# Mutating a nanobody against THEM4

The target is the acyl-coenzyme A thioesterase THEM4.

Target sequence: MSQAQNFTRSFEDGLGFEYVMFCNDIEKMVVCFFQGGPHLQGVPGFIHGGAIATIIDATVGMCANRAGGAAMTANLNINFKRPIPLCSVVVLKSQLDKVEGRKLFVSCNVRSIDEKTLHSEATSLFIKLDPNKRLT

Starting nanobody, numbered sequentially along the chain: QVKLEESGGGLVQAGGSLRLSCAASGRTSDIFYMGWFRQTPGKERELVAAIVEIFGSTHYADSVKGRFTISRDNAKSTVYLQMNSLKPEDTAVYYCAAYDPSSLSRYWGPGTQVTVSS

In silico complex, binder last:
């Protein structure tokens, strides 16, 4: 595992996932600013839907993990509404909606930097890892 | 806290130019991006231009592309909006905005009026 890298950080600068995340632990929110570089192209000129799903999962995952500790994605549902141009900046806003035992429900929307265009919206379910069962 | 001050607005003939400035002061290290919005009475503020320093990128509204240029002074937390080929529809109050990630919200300046006469 010495060569394992975070998938979203393994691209050359400017070519893949460029993003920063800001957390508000009181409001249980994570906001991610994302610019998808040219190596994330799907249809010509636009970010691949899988890349959009990847940054959504990273954002909602951060939200879930900050709220509930170590947790893994169990479900991710995405509505793709408008395509995202390459090299444009979007804002992902995620919110912890509820907690039911080990289940953490996190929603997210992806909007243009002025917040007027809704590009995607998502719901997700995370499951807390059992602290008494470690996987080594 | 962040304080934003706009300058450079005024009255100009169609086809003319203006340069707006926005200086940020206070806790400027908390600013993630800066930009310009504009508003006409009865409408929501619309983004005109934004500069996102960490990504080295700029964003422009379609209505101003090729006519307006956003730039910044890296040393002074100051952004500029060079407005060329002005049209009467560019008439609005122009607001400087700065995104503060600690509050997950934008700060606004008091605004500066730009009026483009025909």
């Amino acid at each position: 595992m010495s060569q394992a890298q975070n998938f979203t950080r393994s691209f050359e600068d400017g070519l893949g996932f460029e993003y920063v995340m800001f957390c508000n632990d009181i409001e249980k929110m994570v906001v991610c600013f994302f610019q998808g570089g040219p190596h994330l192209q799907g249809v010509p000129g636009f970010i691949h839907g899988g890349a959009i799903a990847t940054i959504i999962d990273a954002t909602v995952g951060m939200c879930a993990n900050r709220a509930g500790g170590a947790a893994m994605t169990a479900n991710l549902n995405i509505n793709f509404k408008r395509p995202i141009p390459l090299c444009s900046v979007v804002v992902l806003k995620s919110q912890l909606d509820k907690v039911e035992g080990r289940k953490l429900f996190v929603s997210c929307n992806v909007r243009s930097i002025d917040e007027k265009t809704l590009h995607s919206e998502a719901t997700s379910l995370f499951i807390k890892l059992d602290p008494n069962k470690r996987l080594t | 806290q962040v304080k934003l001050e706009e300058s450079g607005g005024g009255l100009v003939q169609a086809g003319g130019s203006l340069r707006l400035s926005c200086a940020a002061s206070g806790r400027t290290s908390d600013i993630f991006y800066m930009g310009w919005f504009r508003q006409t009475p009865g409408k929501e503020r619309e983004l005109v231009a934004a500069i996102v320093e960490i990504f080295g990128s700029t964003h422009y509204a379609d209505s101003v592309k090729g006519r307006f240029t956003i730039s910044r002074d890296n040393a002074k937390s100051t952004v500029y909006l060079q407005m060329n080929s002005l049209k009467p529809e560019d008439t609005a109050v122009y607001y400087c905005a700065a995104y503060d990630p600690s509050s997950l919200s934008r700060y606004w300046g008091p605004g500066t009026q730009v009026t483009v006469s025909s």

All structures and changes in binding described here are predictions, not measurements.

## 1. p.Tyr99Phe and p.Arg106Ile

With p.Tyr99Phe and p.Arg106Ile in CDR3, predicted binding is far weaker than for the starting design. Originally, Tyr99 rests against target Phe33 and Arg106 forms a salt bridge with target Glu115. The variant cannot be placed reliably, but losing the charge seems a likelier cause than losing the hydroxyl.

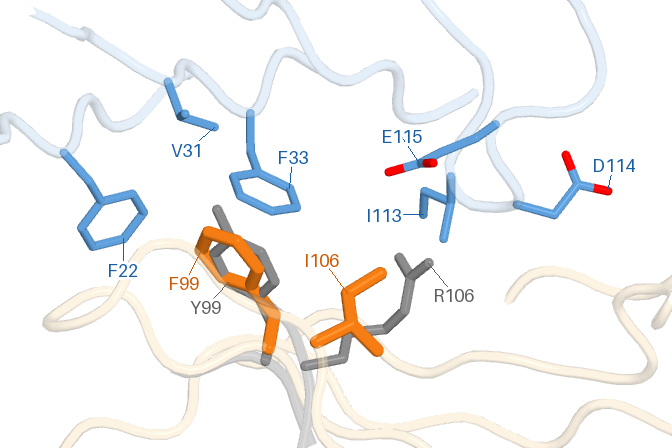
The sites of p.Tyr99Phe and p.Arg106Ile, with old side chains gray, new ones orange and target residues, including Phe33 and Glu115, blue. Dashes in these pictures mark polar contacts in a single prediction; a bond that most other predictions lack is treated as absent in the text.

## 2. p.Phe55Asp, p.Tyr99Phe and p.Arg106Gln

Combining p.Phe55Asp, p.Tyr99Phe and p.Arg106Gln also makes the modelled interaction much weaker. In the starting design, Phe55 of CDR2 nestles among target Glu18, Tyr19, Phe33, Phe34, Gln35 and Val89. No dependable complex emerges, but aspartate would bring negative charge to hydrophobic surface beside Glu18, and Gln106 cannot keep the salt bridge.

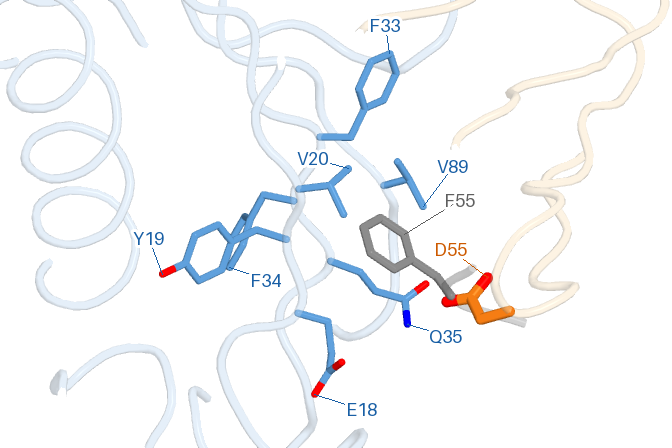
The p.Phe55Asp mutation near target Glu18, Phe33 and Val89, with the variant superimposed on the earlier design's pose.

## 3. p.His59Pro and p.Tyr99Pro

The variant with p.His59Pro and p.Tyr99Pro comes out far behind in the prediction. It gives up the CDR2 histidine that meets target Ile113 and the CDR3 ring that meets target Phe33, and its position on the target is uncertain. Proline also restricts the backbone and removes an amide hydrogen, so either mutation could distort the binder.

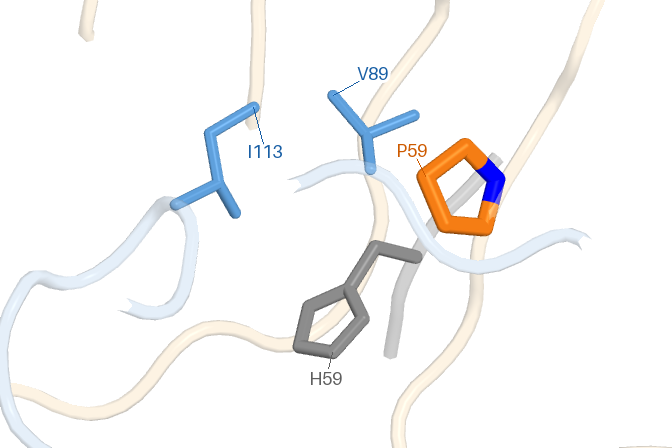
The p.His59Pro mutation beside target Val89 and Ile113.

## 4. p.Tyr99Trp and p.Pro101Arg

Predicted affinity is much lower with p.Tyr99Trp and p.Pro101Arg. The original CDR3 residues touch target Phe33 and Phe22, respectively. A long, charged arginine may suit this aromatic surface poorly, though without a trustworthy model that remains a guess.

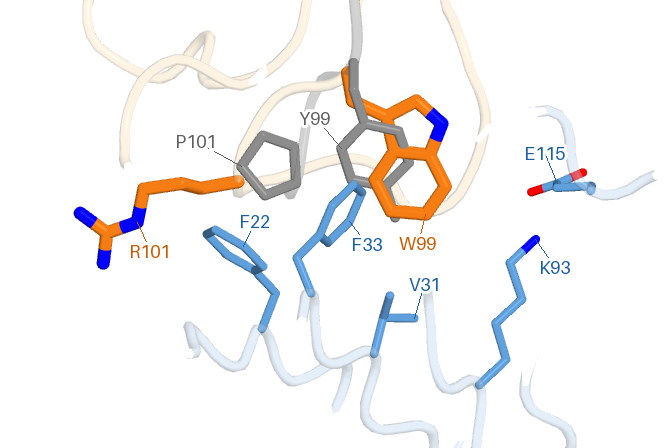
The sites of p.Tyr99Trp and p.Pro101Arg, with target Phe22, Val31 and Phe33.

## 5. p.Phe32Leu, p.Ile54Gly and p.Pro101Ser

A nanobody carrying p.Phe32Leu, p.Ile54Gly and p.Pro101Ser is expected to be a far weaker binder, so the starting design stands. There, Phe32 of CDR1 covers target Val20, Phe22 and Phe33, while Ile54 of CDR2 grazes Val20. The variant finds no convincing orientation. Adding a glycine while removing a proline may leave the loops too flexible.

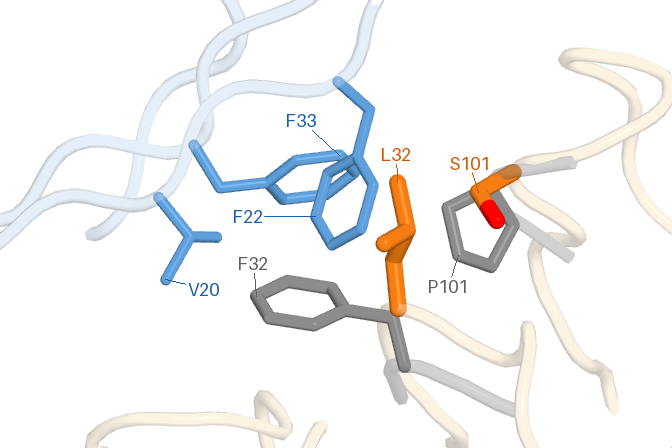
The p.Phe32Leu and p.Pro101Ser mutations near target Val20, Phe22 and Phe33.

## 6. p.Phe32Val and p.Tyr99Trp

With p.Phe32Val and p.Tyr99Trp, the modelled interaction gets stronger, and this becomes the best design so far. Val32 lets go of target Val20 but keeps Phe22 and Phe33. Trp99 spreads across target Phe22, Val31 and Phe33, where tyrosine reached only Phe33.

A broad indole suits this hydrophobic strand surface, and the smaller residue at binder position 32 may make room for it. The same tryptophan appears in variant 4, so the accompanying mutation evidently matters.

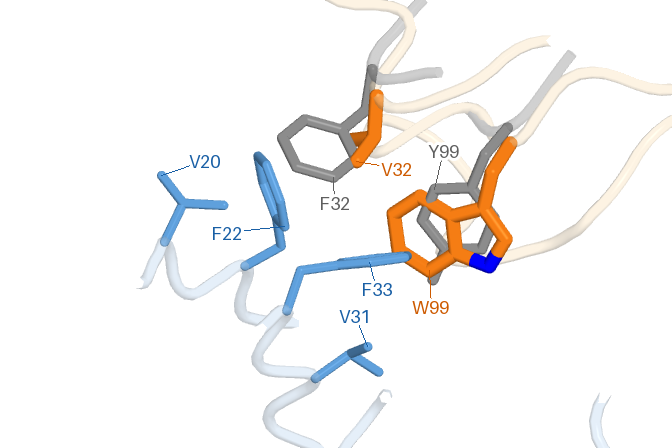
The p.Phe32Val and p.Tyr99Trp mutations with target Val20, Phe22, Val31 and Phe33.

## 7. p.Val52Trp and p.Phe55Trp

Adding p.Val52Trp and p.Phe55Trp in CDR2 lowers predicted affinity sharply. Val52 only brushes target Val89 and Ile113, whereas Trp52 lies against both and against Phe33. Trp55 gains target Val20 but loses Phe34 and Gln35, and binder His59 leaves target Ser88 and Val89. The added bulk may push the loop out of its fit.

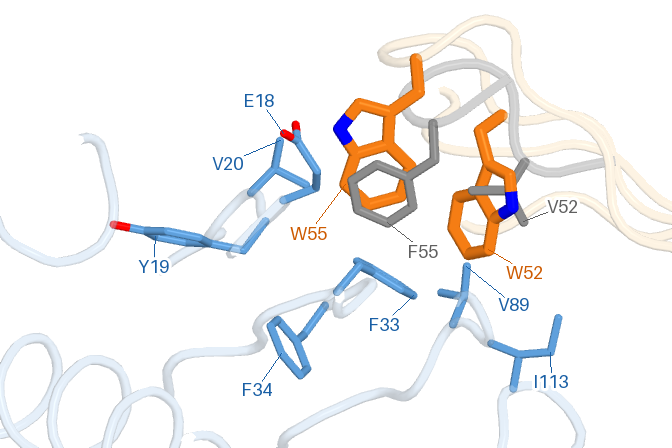
The p.Phe55Trp and p.Val52Trp mutations among target Tyr19, Phe33, Val89 and Ile113.

## 8. p.Tyr33Trp, p.Phe55Leu and p.Ser57Arg

Together, p.Tyr33Trp, p.Phe55Leu and p.Ser57Arg leave predicted binding far weaker. In CDR1, Trp33 keeps the tyrosine's contacts with target Phe33 and Ile113, so the trouble probably lies in CDR2. Leu55 no longer reaches target Glu18, Phe34 or Gln35, and Arg57 touches Gln35 without the hydrogen bond that serine made.

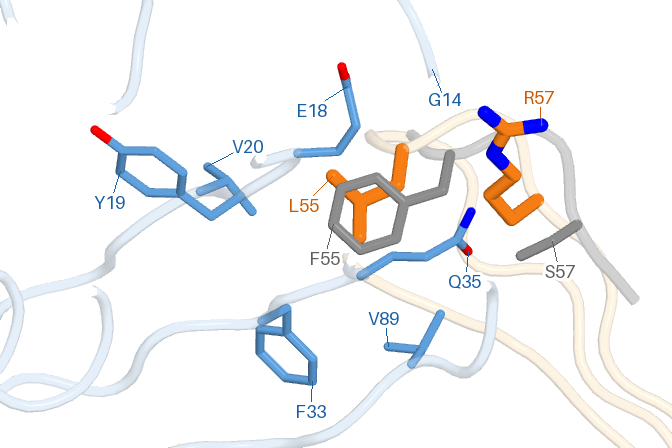
The sites of p.Phe55Leu and p.Ser57Arg, with target Glu18, Tyr19, Phe33 and Gln35.

## 9. p.Tyr33Phe and p.Phe55Leu

The pair p.Tyr33Phe and p.Phe55Leu falls far behind the best design so far in the prediction. Leu55 sheds the same contacts as before, and the binder's new Phe33 keeps target Ile113 but loses the target's own Phe33. Hydrophobicity alone seems insufficient at binder position 55, although the leucine is not tested by itself.

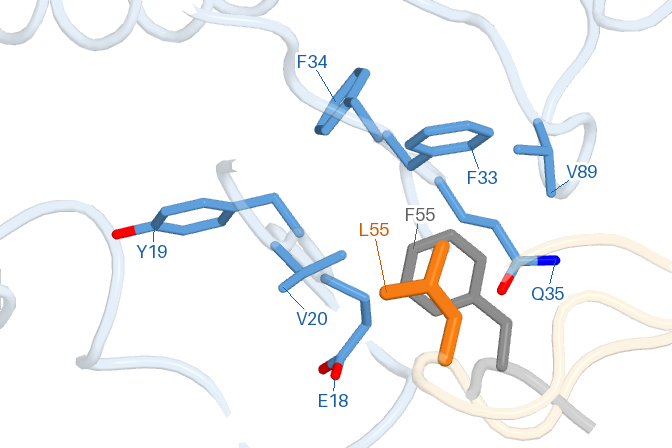
The p.Phe55Leu mutation amid target Glu18, Tyr19, Phe33, Phe34 and Gln35.

## 10. p.Glu53Ile, p.Ser57Thr and p.Pro101Ser

Predicted affinity is higher with p.Glu53Ile, p.Ser57Thr and p.Pro101Ser, and all three are carried forward. Thr57 preserves serine's hydrogen bond to target Gln35 and, with an extra methyl group, also reaches Val89. Ser101 touches target Phe22 as proline did, while CDR2 position 53 makes no lasting contact before or after. Binder Leu104 slips off target Asn24. Threonine offers the most visible explanation, but its share cannot be separated from the others.

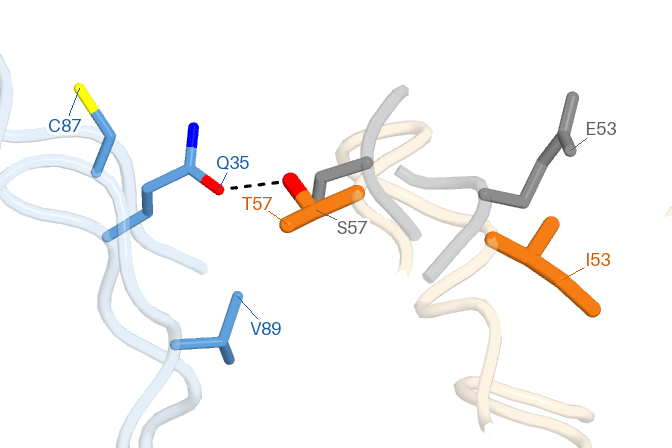
The p.Ser57Thr and p.Glu53Ile mutations with target Gln35, Cys87 and Val89.

## 11. p.Trp99Phe and p.Leu104Ile

The modelled interaction gets weaker with p.Trp99Phe and p.Leu104Ile in CDR3. Phe99 retains target Phe33 but loses Phe22 and Val31. Ile104 adds target Cys23, Asn24 and Val31 to the leucine's contact with Phe22, which apparently does not make up for the missing indole.

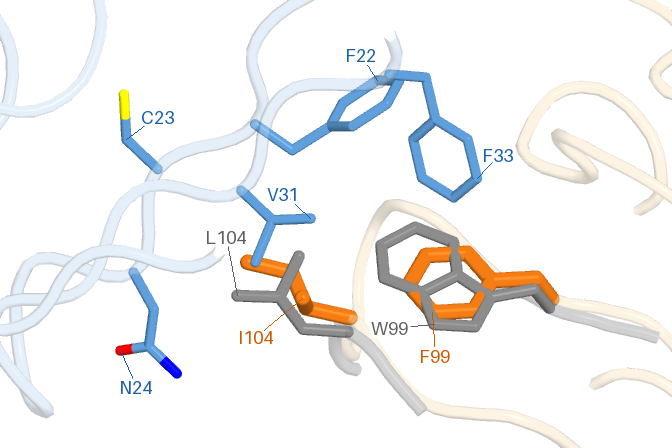
The sites of p.Leu104Ile and p.Trp99Phe, with target Phe22, Asn24, Val31 and Phe33.

## 12. p.Val52Ile, p.Thr57Ser and p.Leu104Gly

With p.Val52Ile, p.Thr57Ser and p.Leu104Gly, the nanobody is expected to be a much weaker binder. Ile52 meets target Val89 as valine did. Ser57 keeps the hydrogen bond to target Gln35 but loses Val89, and Gly104 has no side chain to lay against target Phe22. Lost hydrophobic contact in both loops is a plausible cause.

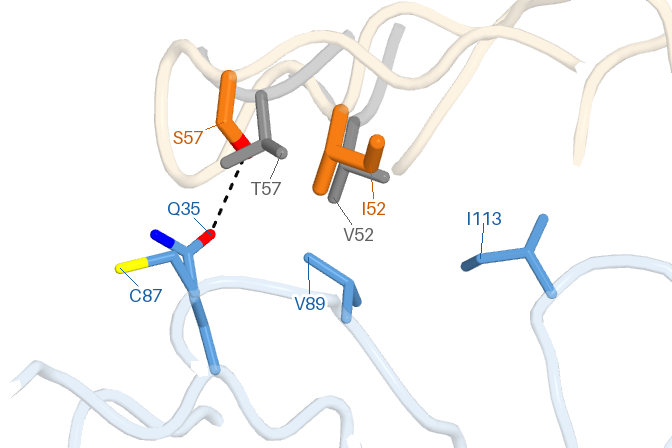
The p.Thr57Ser and p.Val52Ile mutations beside target Gln35, Val89 and Ile113.

## 13. p.Tyr33Gly and p.Thr57Arg

Introducing p.Tyr33Gly and p.Thr57Arg greatly weakens predicted binding. Glycine removes the CDR1 ring from target Phe33, and Arg57, though still touching target Gln35, forfeits the hydrogen bond and the Val89 contact. Binder Phe55 also trades target Phe34, Gln35 and Val89 for Val20, suggesting that CDR2 shifts.

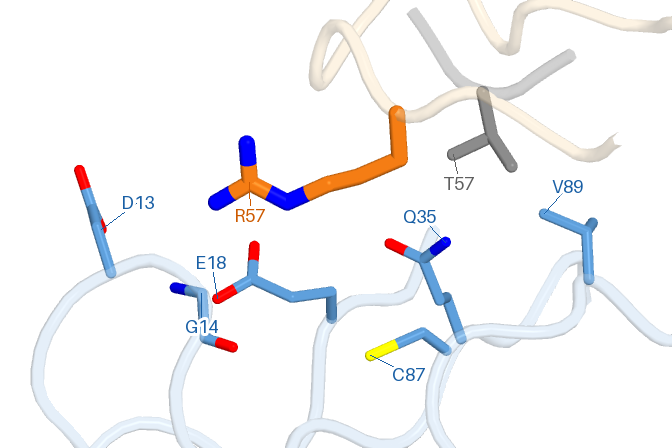
The p.Thr57Arg mutation with target Glu18, Gln35 and Val89.

## 14. p.Ile54Thr and p.Phe55Leu

The prediction puts p.Ile54Thr with p.Phe55Leu far behind. Thr54 maintains isoleucine's contact with target Val20, but Leu55 is left with target Tyr19, Val20 and Phe33. Even the unchanged binder Thr57 loses its hydrogen bond to target Gln35 and its contact with Val89, so the phenyl ring may help seat the whole loop.

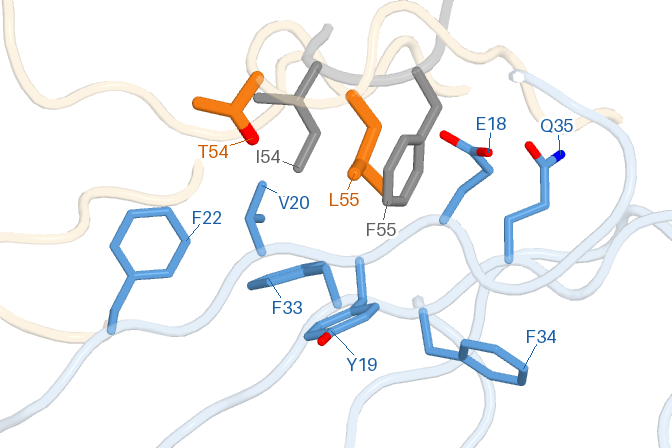
The sites of p.Phe55Leu and p.Ile54Thr, with target Tyr19, Val20, Phe33 and Gln35.

## 15. p.Thr57Tyr and p.Arg106His

Predicted affinity is far lower after p.Thr57Tyr and p.Arg106His. Tyr57 lies against target Ser88, Val89 and Ile113 but abandons the Gln35 hydrogen bond, and the shorter, mostly neutral His106 loses the salt bridge to target Glu115. Target Lys116 gains a salt bridge with framework Glu46 while losing its backbone hydrogen bond with framework Arg45. The new contacts seem poor substitutes for the original polar ones.

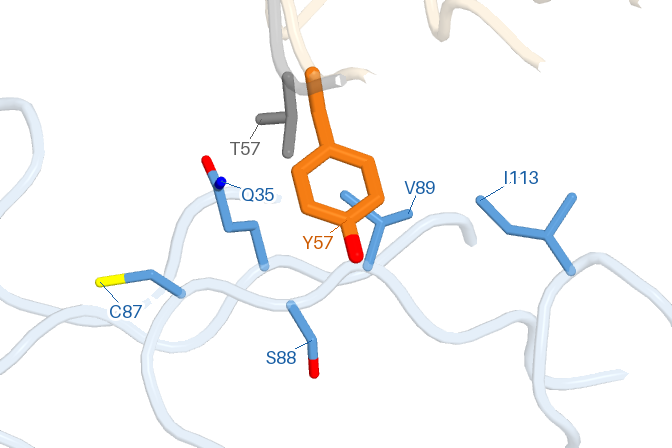
The p.Thr57Tyr mutation near target Gln35, Ser88, Val89 and Ile113.

## 16. p.Ile54Pro, p.His59Leu and p.Ser103Thr

The variant with p.Ile54Pro, p.His59Leu and p.Ser103Thr comes out ahead in the prediction and becomes the best design so far. By this stage His59 has no persistent contact, whereas Leu59 settles against target Val89 and Ile113, a natural match for an aliphatic side chain. Pro54 keeps target Val20 and may stiffen CDR2, while CDR3 position 103 makes no regular contact either way. Leucine is the likeliest contributor, though no variant isolates it.

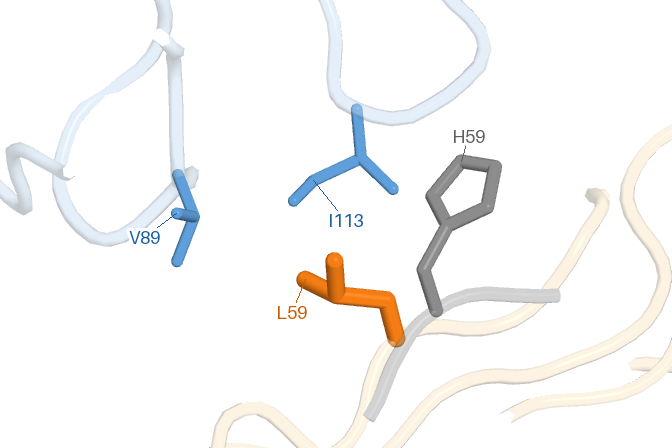
The p.His59Leu mutation beside target Val89 and Ile113.

## 17. p.Val32Thr, p.Leu104Gly and p.Arg106Thr

With p.Val32Thr, p.Leu104Gly and p.Arg106Thr, the modelled interaction gets far weaker. Beforehand, Val32 meets target Phe22 and Phe33, Leu104 covers target Phe22, Asn24 and Val31, and Arg106 pairs with target Glu115. The new complex is too uncertain to read, but removing the leucine and the charge while placing a hydroxyl on aromatic surface could explain the loss.

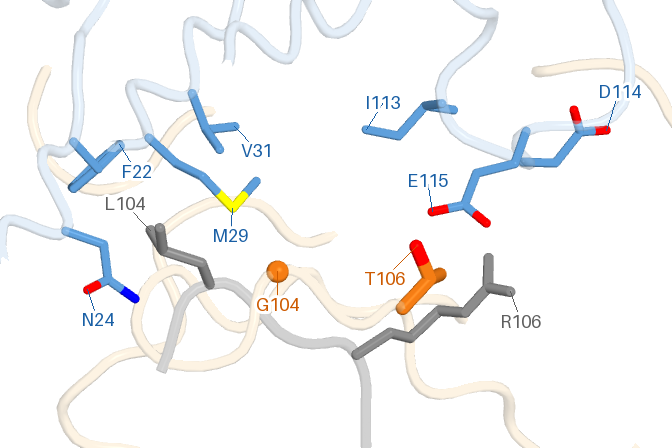
The sites of p.Leu104Gly and p.Arg106Thr, with target Phe22, Asn24, Val31 and Glu115.

## The final design and what THEM4 wants

Variant 16 is the best overall, with a confidently modelled interface and far stronger predicted binding than the starting nanobody. It carries p.Phe32Val, p.Glu53Ile, p.Ile54Pro, p.Ser57Thr, p.His59Leu, p.Tyr99Trp, p.Pro101Ser and p.Ser103Thr.

Final sequence: QVKLEESGGGLVQAGGSLRLSCAASGRTSDIVYMGWFRQTPGKERELVAAIVIPFGTTLYADSVKGRFTISRDNAKSTVYLQMNSLKPEDTAVYYCAAWDSSTLSRYWGPGTQVTVSS

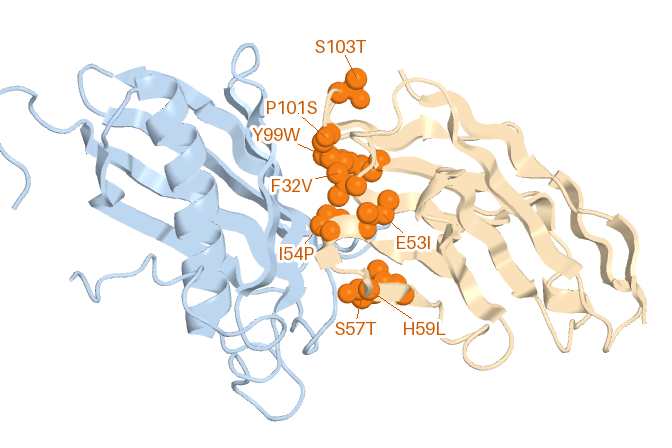
The final complex, with the target pale blue, the binder pale orange and side chains that differ from the start as orange spheres.

The predictions favor a binder that covers the target's hydrophobic Phe22, Val31 and Phe33 with a broad Trp99, a compact Val32, an aromatic Tyr33 and an aliphatic Leu104. In CDR2 they favor phenylalanine at 55, threonine at 57 to hydrogen-bond with target Gln35 while touching Val89, and aliphatic residues at 52 and 59 near target Val89 and Ile113. Binder Arg106 supplies the positive charge for target Glu115, while framework Phe37, Leu47 and Arg45, never mutated here, contact target Asp114 and Lys116.

The predictions disfavor leucine, tryptophan or aspartate at binder position 55, bulky residues at 57, glycine at 33 or 104, and loss of the arginine at 106. Every variant combines mutations, so these preferences are inferred from recurring patterns and modelled contacts.